Designing a minibinder against a YdhG-like protein

Our target is a bacterial YdhG-like domain-containing protein, possibly just one domain of it. The binding site spans several strands and their neighbouring loops and helices.

Target sequence: MNTVKPENVAEYIAGFPKETQLILEQIRTTISKTCPDAEEKISYGMPTFTHRGKVLVHFAAFKNHIGFYATPTGHEAFREEFSRYKTGKGSARFPLDEPMPLDLIDRIVKFRMK

Starting binder, 69 residues: SEEEEREEKFSNALYGGIYEYERVIDNNGYSKESERLISEFSSVFVKEIKERFGITLTKDEFLKLIEEY

Predicted complex (target, then binder):
């Protein structure tokens, strides 16, 4: 566990199968285009984007899903769109065998930027 | 506000725990190895939460919080 903590998002992504890498890059690119001034970094071992010191989102890859973490207020604001996914109070799981909801990710990032 | 920033920082610490929990289960399934690893990282996060936020949680309370997320 200590030996697998990446120093940056590129290192994090490189540790996954190619199919998962492509999906992670789609998410990374979507967030960067939505918020060009965001800083990307690793927090608690996972990709994190911040804007003006405020976390926009975290995300991580697992065997069969992406874990997407946009805070309880972000998930509540988009409750209807999250209803088709397995969710918690501040989390959602996006299956790797389905198209990534990049439009939803874009809109949540815009919401969190406010 | 200062309170909003504190709440956001607390949520980030919880996401650290959620991530570790999901990684352990994803890698090891529900097993004795998972129980050991969960106990180890829970202790780390409970200490961090107390030090940074002044909130005292048992490991069980911490795990219940991250299960809700």
């Amino acid at each position: 566990m200590n030996t697998v903590k990446p120093e940056n998002v590129a290192e994090y992504i490189a540790g996954f199968p190619k199919e998962t890498q492509l999906i992670l890059e789609q998410i990374r690119t979507t967030i960067s285009k939505t918020c060009p001034d965001a800083e990307e970094k690793i927090s608690y071992g996972m990709p994190t984007f911040t804007h003006r010191g405020k976390v926009l989102v975290h995300f991580a890859a697992f065997k069969n899903h992406i874990g997407f973490y946009a805070t309880p207020t972000g998930h509540e604001a988009f409750r209807e769109e999250f209803s088709r996914y397995k969710t918690g109070k501040g989390s959602a799981r996006f299956p790797l065998d389905e198209p990534m909801p990049l439009d939803l990710i874009d809109r949540i990032v815009k919401f969190r930027m406010k | 506000s200062e309170e909003e920033e504190r709440e956001e920082k607390f949520s980030n610490a919880l996401y650290g725990g959620i991530y570790e929990y999901e990684r352990v289960i994803d890698n090891n399934g529900y097993s004795k190895e998972s129980e050991r690893l969960i106990s180890e990282f829970s202790s780390v996060f409970v200490k961090e939460i107390k030090e940074r936020f002044g909130i005292t949680l048992t490991k069980d309370e911490f795990l219940k919080l991250i299960e809700e997320y």

The binder's first helix makes most of the contacts. Its Y15 and Y19 cover the middle of the site, flanked by salt bridges from E8 to target R112 and from E22 to target R93. The second helix meets target Y44, and the tail follows target K89, G90 and S91. Every structure here is modelled, and every outcome is predicted rather than measured. Each trial mutates the current lead, initially the starting binder.

Does Y15R/Y69D help, hurt or leave predicted binding alone? It is neutral. Arginine gives up the contacts of binder Y15 with target H58 and T71, but reaches M46 and the K89 backbone. In the tail, aspartate trades aromatic packing for a salt bridge to target K89. Gains may offset losses, and we keep the starting design.

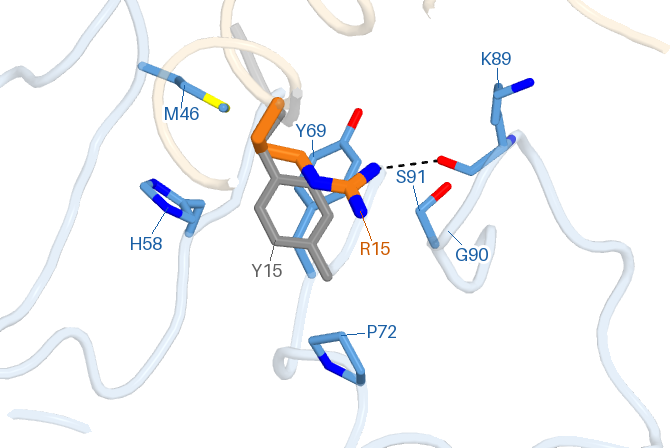
Y15R near target M46, H58 and K89, with the old side chain gray, the new one orange and target residues blue. The close-ups each come from a single predicted structure, whose polar contacts are dashed; the text follows the consensus of the predictions, so the two can differ.

How does N12S/E22D look for binding? Poor: predicted binding deteriorates. Serine keeps the hydrogen bond to target H58 but leaves V55. Aspartate still pairs with target R93, yet loses the hydrogen bond to target Y69. The shorter acid may lack the reach, though neither mutation is tested alone.

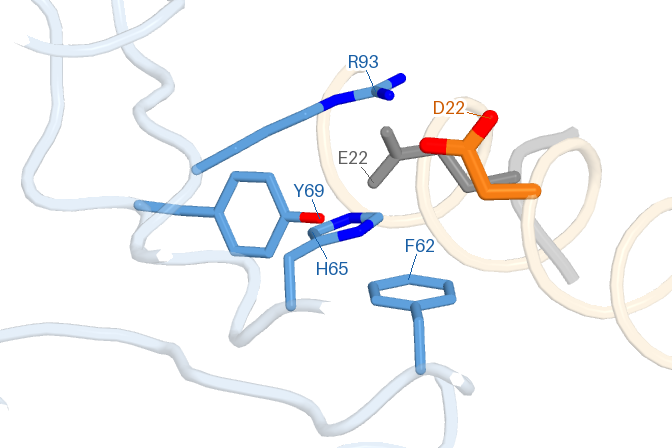
E22D beside target F62, H65, Y69 and R93.

Is K32E likely to reinforce the interaction? No, it likely leaves it as is. Neither side chain at this second-helix position steadily contacts the target, so the charge reversal presumably has little to act on.

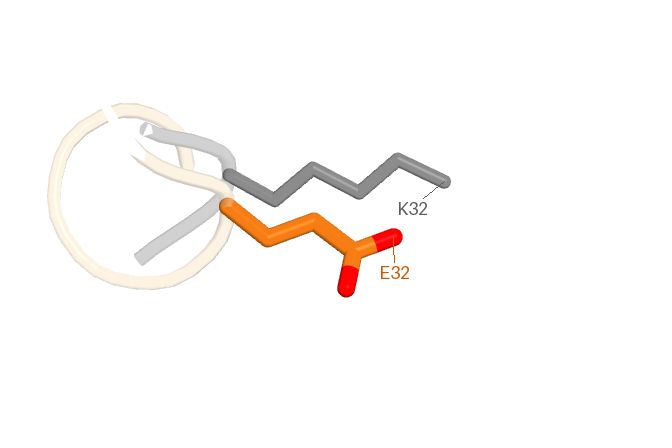
K32E, with no target residue close enough to draw.

If we make Y19V/D26T, do we lose affinity? Yes, predicted affinity falls. Binder Y19 spreads over target G45, M46, A60 and F62, whereas the small valine reaches only M46 and F62. Threonine merely grazes target K63, where aspartate makes hydrogen bonds. Either loss could matter.

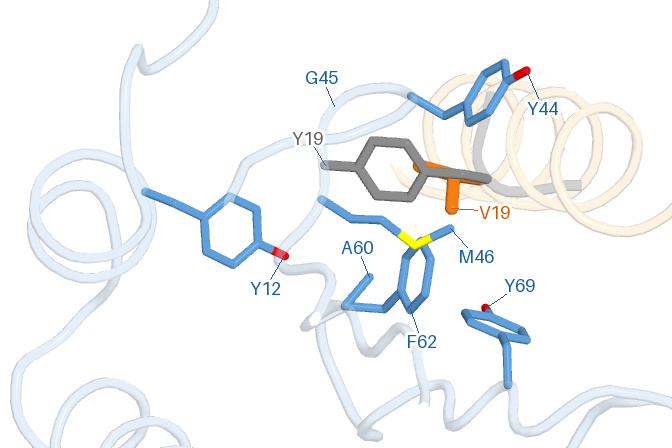
Y19V among target G45, M46, A60 and F62.

How would you rate Y15L: helpful, harmful or neutral? Neutral, by prediction. Leucine cannot make tyrosine's hydrogen bonds to the target backbone at T71 and G90, but it stays against target H58 and Y69 and adds Y44 and M46. Hydrophobic contact may compensate, and the current lead stands.

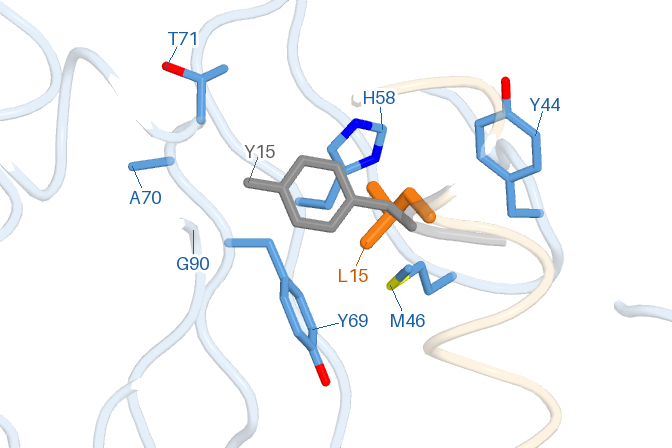
Y15L near target Y44, M46, H58 and Y69.

What is the outlook for N12S/A13V? Promising: modelled binding improves, and this becomes the current lead. Serine again keeps the bond to target H58 while releasing V55, and valine, like alanine, only brushes target Y44. Elsewhere, binder E20 gains a salt bridge to target K5, while binder Y15 loses its hydrogen bonds. These mixed changes offer no clear explanation.

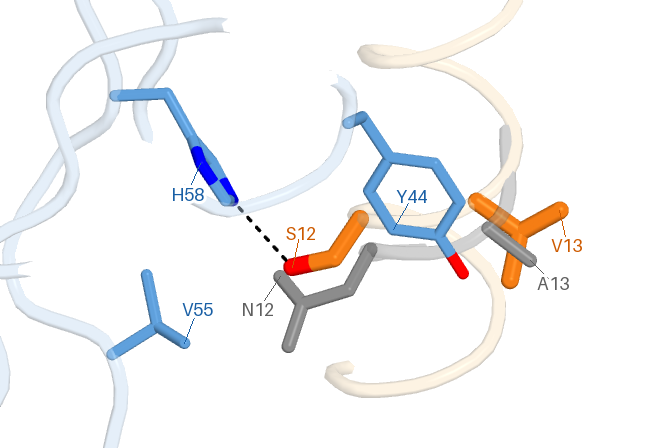
N12S/A13V with target Y44, V55 and H58.

Should we expect S11A/K32E to strengthen the interaction? Yes, it is likely reinforced, and both mutations carry forward. Serine has no steady partner, but alanine rests its methyl group on the nonpolar ring of target P72. Binder Y15 also bonds to the target backbone at K89 and G90. Since K32E alone is neutral in the starting design and still makes no steady contact, alanine is the likelier contributor.

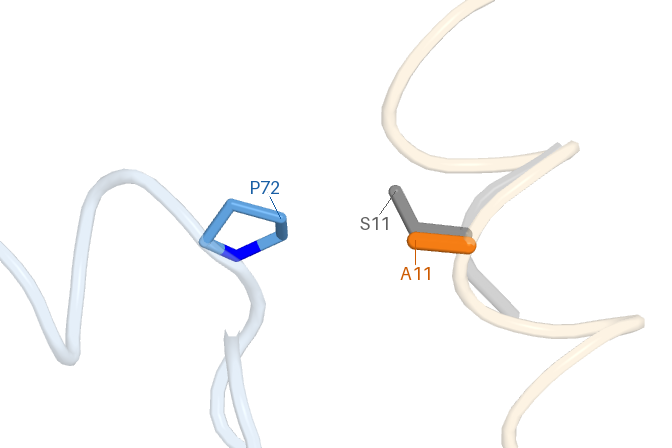
S11A beside target P72.

Does E8P/Y15R cost us affinity? Yes, computed affinity drops. Proline removes the salt bridge to target R112 and may distort the helix. Arginine bonds to target H58, abandoning tyrosine's contacts around G90, while binder S12 loses its own hold on that histidine.

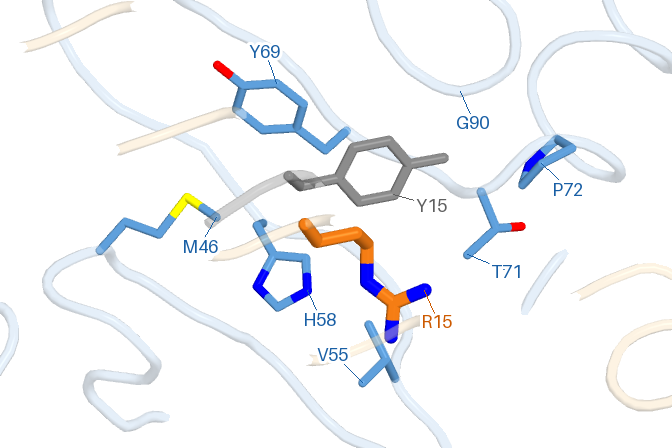
Y15R near target H58, Y69, T71 and G90.

Is L37W a help, a hindrance or neither? Neither, the prediction says, so leucine stays. The larger tryptophan turns a glancing touch on target M1 into real packing, but chain ends are often mobile and may offer little support.

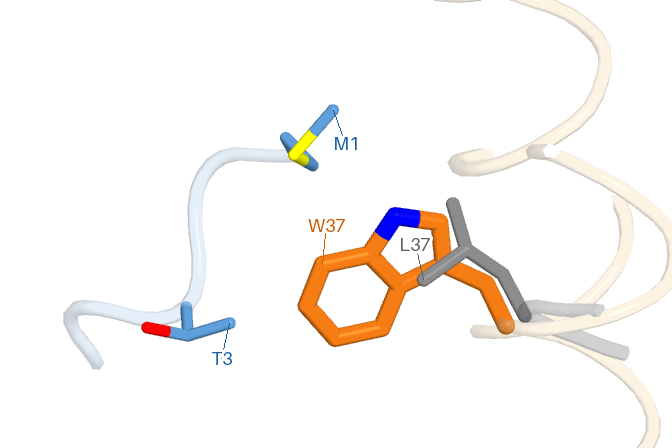
L37W with target M1 and T3.

How does binder Y69I look? Unremarkable, with predicted binding about the same, so it is not kept. Isoleucine loses the packing against target K89, but its backbone bonds to K89, G90 and S91. The tail seems to rely little on this particular side chain.

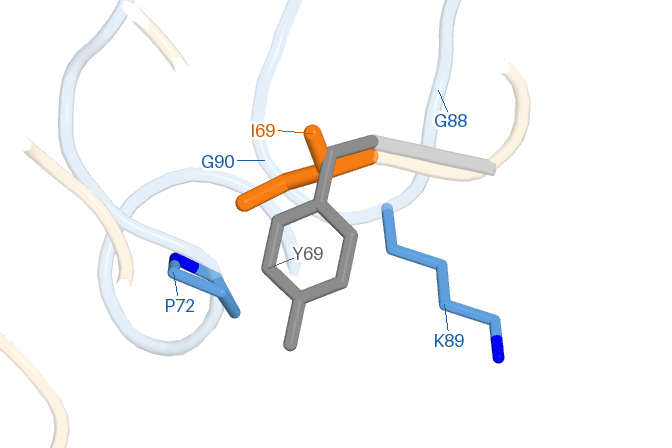
Y69I near target P72, G88, K89 and G90.

Is the interaction likely to be reinforced by Y15F/R52W? No, likely undermined. Phenylalanine keeps a ring against target Y69 and G90, but without the hydroxyl the bonds to the target backbone disappear. Tryptophan loses arginine's hydrogen bond to target Y44 and finds no steady replacement. We cannot separate the two costs.

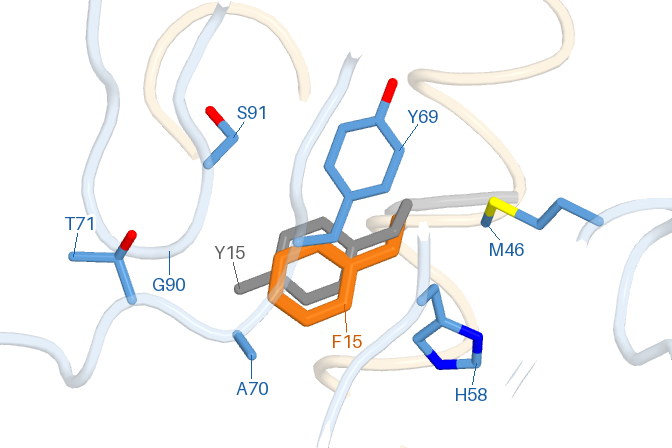
Y15F among target H58, Y69, T71 and G90.

If we make S12N/F45M, does affinity suffer? Yes, predicted affinity falls sharply. Asparagine keeps the bond to target H58 and regains V55, while methionine loses phenylalanine's packing on target Y44. Binder V13 also leaves that tyrosine. A looser hold there, or a poorer fit for the larger asparagine, could be responsible.

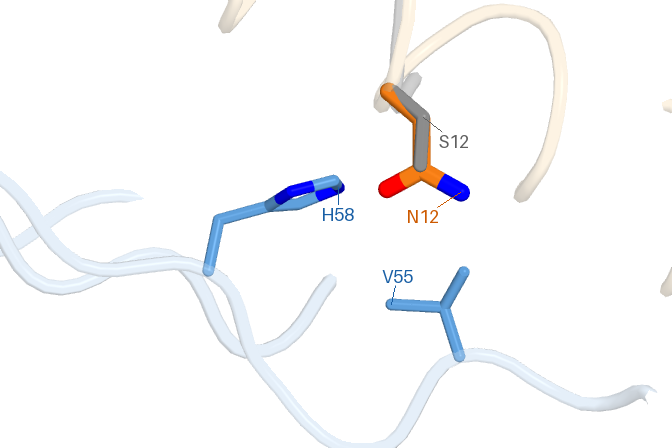
S12N beside target V55 and H58.

Does V24T help, hurt or do nothing? It helps predicted binding and joins the current lead. Threonine replaces a methyl group with a hydroxyl on the first helix, but neither residue steadily touches the target. The contacts do not explain the gain.

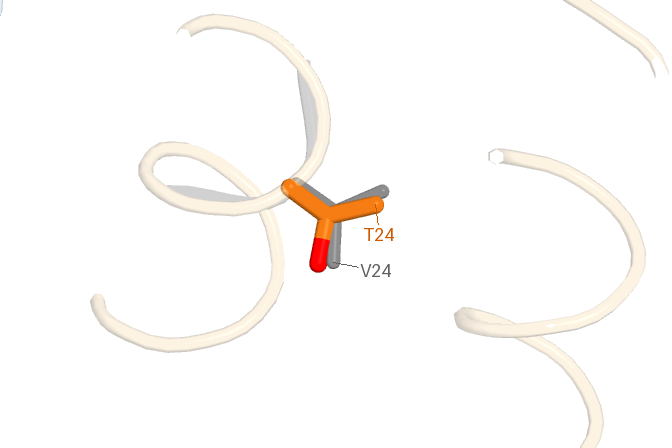
V24T, with no target residue near enough to show.

What are the prospects for F45I? Unremarkable: modelled binding holds, and phenylalanine stays. Isoleucine loses contact with target Y44, as does binder E48. This suggests that the ring is dispensable, and cautions us against blaming the S12N/F45M result on its removal alone.

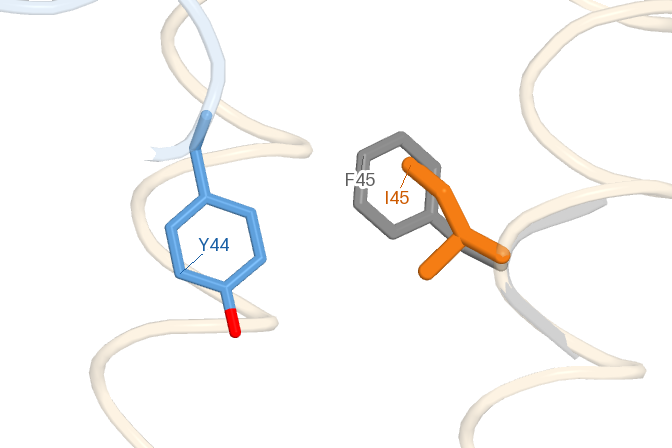
F45I beside target Y44.

Is Y19I/R23N likely to tighten the interaction? No, it likely weakens it. Isoleucine retains target M46 and F62 and adds target Y69, but leaves G45 and A60, as valine does. Asparagine exchanges arginine's bond to the target N2 backbone for contact with F62. A branched side chain may cover this surface less well than a broad ring, though either mutation could contribute.

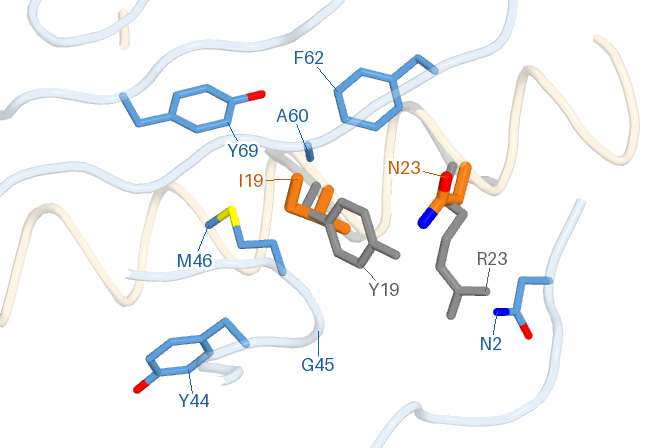
Y19I/R23N with target N2, G45, M46, A60 and F62.

Would we lose affinity with E8Y/Y15L? Yes, the predicted loss is large. Tyrosine at position 8 contacts target V55 but cannot form the salt bridge to R112, and leucine gives up the bonds to the target backbone. Binder A11 and S12 lose their partners too. Y15L alone is neutral in the starting design, so suspicion falls on E8Y, although the background has since changed.

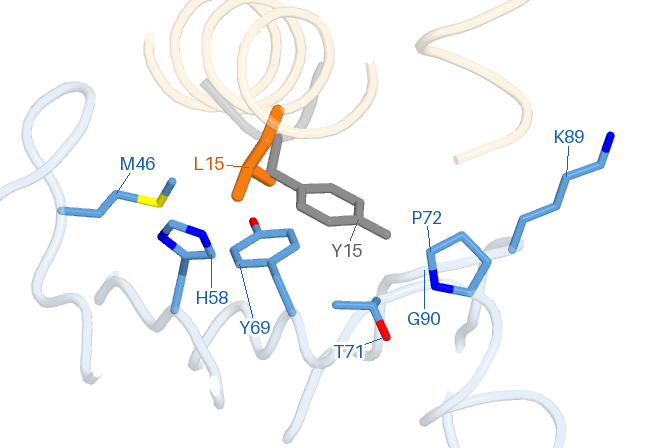
Y15L near target M46, H58, Y69 and G90.

How do you rate G16Y/R23N: helpful, harmful or neutral? Very harmful to predicted binding. Binder G16 lies lightly against target Y44 and M46. Tyrosine there packs against Y44, but binder A11, S12 and V13 all lose packing, as if its bulk displaces the helix. R23N again removes the bond to target N2 and may share the blame.

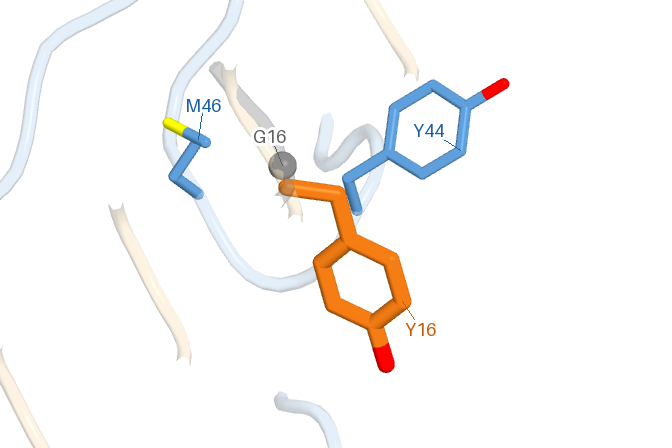
G16Y beside target Y44 and M46.

The best design overall carries S11A/N12S/A13V/V24T/K32E. It is predicted to bind far better than the start, with a confidently modelled interface.

Final sequence: SEEEEREEKFASVLYGGIYEYERTIDNNGYSEESERLISEFSSVFVKEIKERFGITLTKDEFLKLIEEY

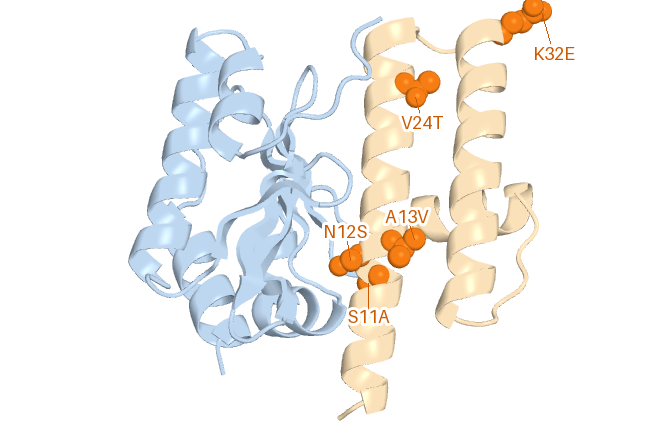
The final complex, with the target pale blue, the binder pale orange and side chains that differ from the start as orange spheres.

So what does this target want? The predictions favor a helix with tyrosine at 19 to cover target G45, M46, A60 and F62, and tyrosine at 15 to pack against target Y69 and bond to the K89 and G90 backbone, although leucine is tolerated at 15 in the starting design. They favor glutamates at 8 and 22 to reach target R112 and R93. Between these belong compact residues: alanine at 11 against target P72, serine at 12 by target H58, valine at 13 by target Y44, and glycine at 16. Threonine is preferred at 24, for reasons unknown.

The best models also retain binder R23, D26 and R52 as hydrogen-bonding partners, while positions 32, 37, 45 and 69 each tolerate a substitution. With the caution that the evidence comes from paired mutations, the predictions argue against removing the acid at 8, shortening it at 22, adding bulk at 16 or replacing the ring at 19 with a branched side chain.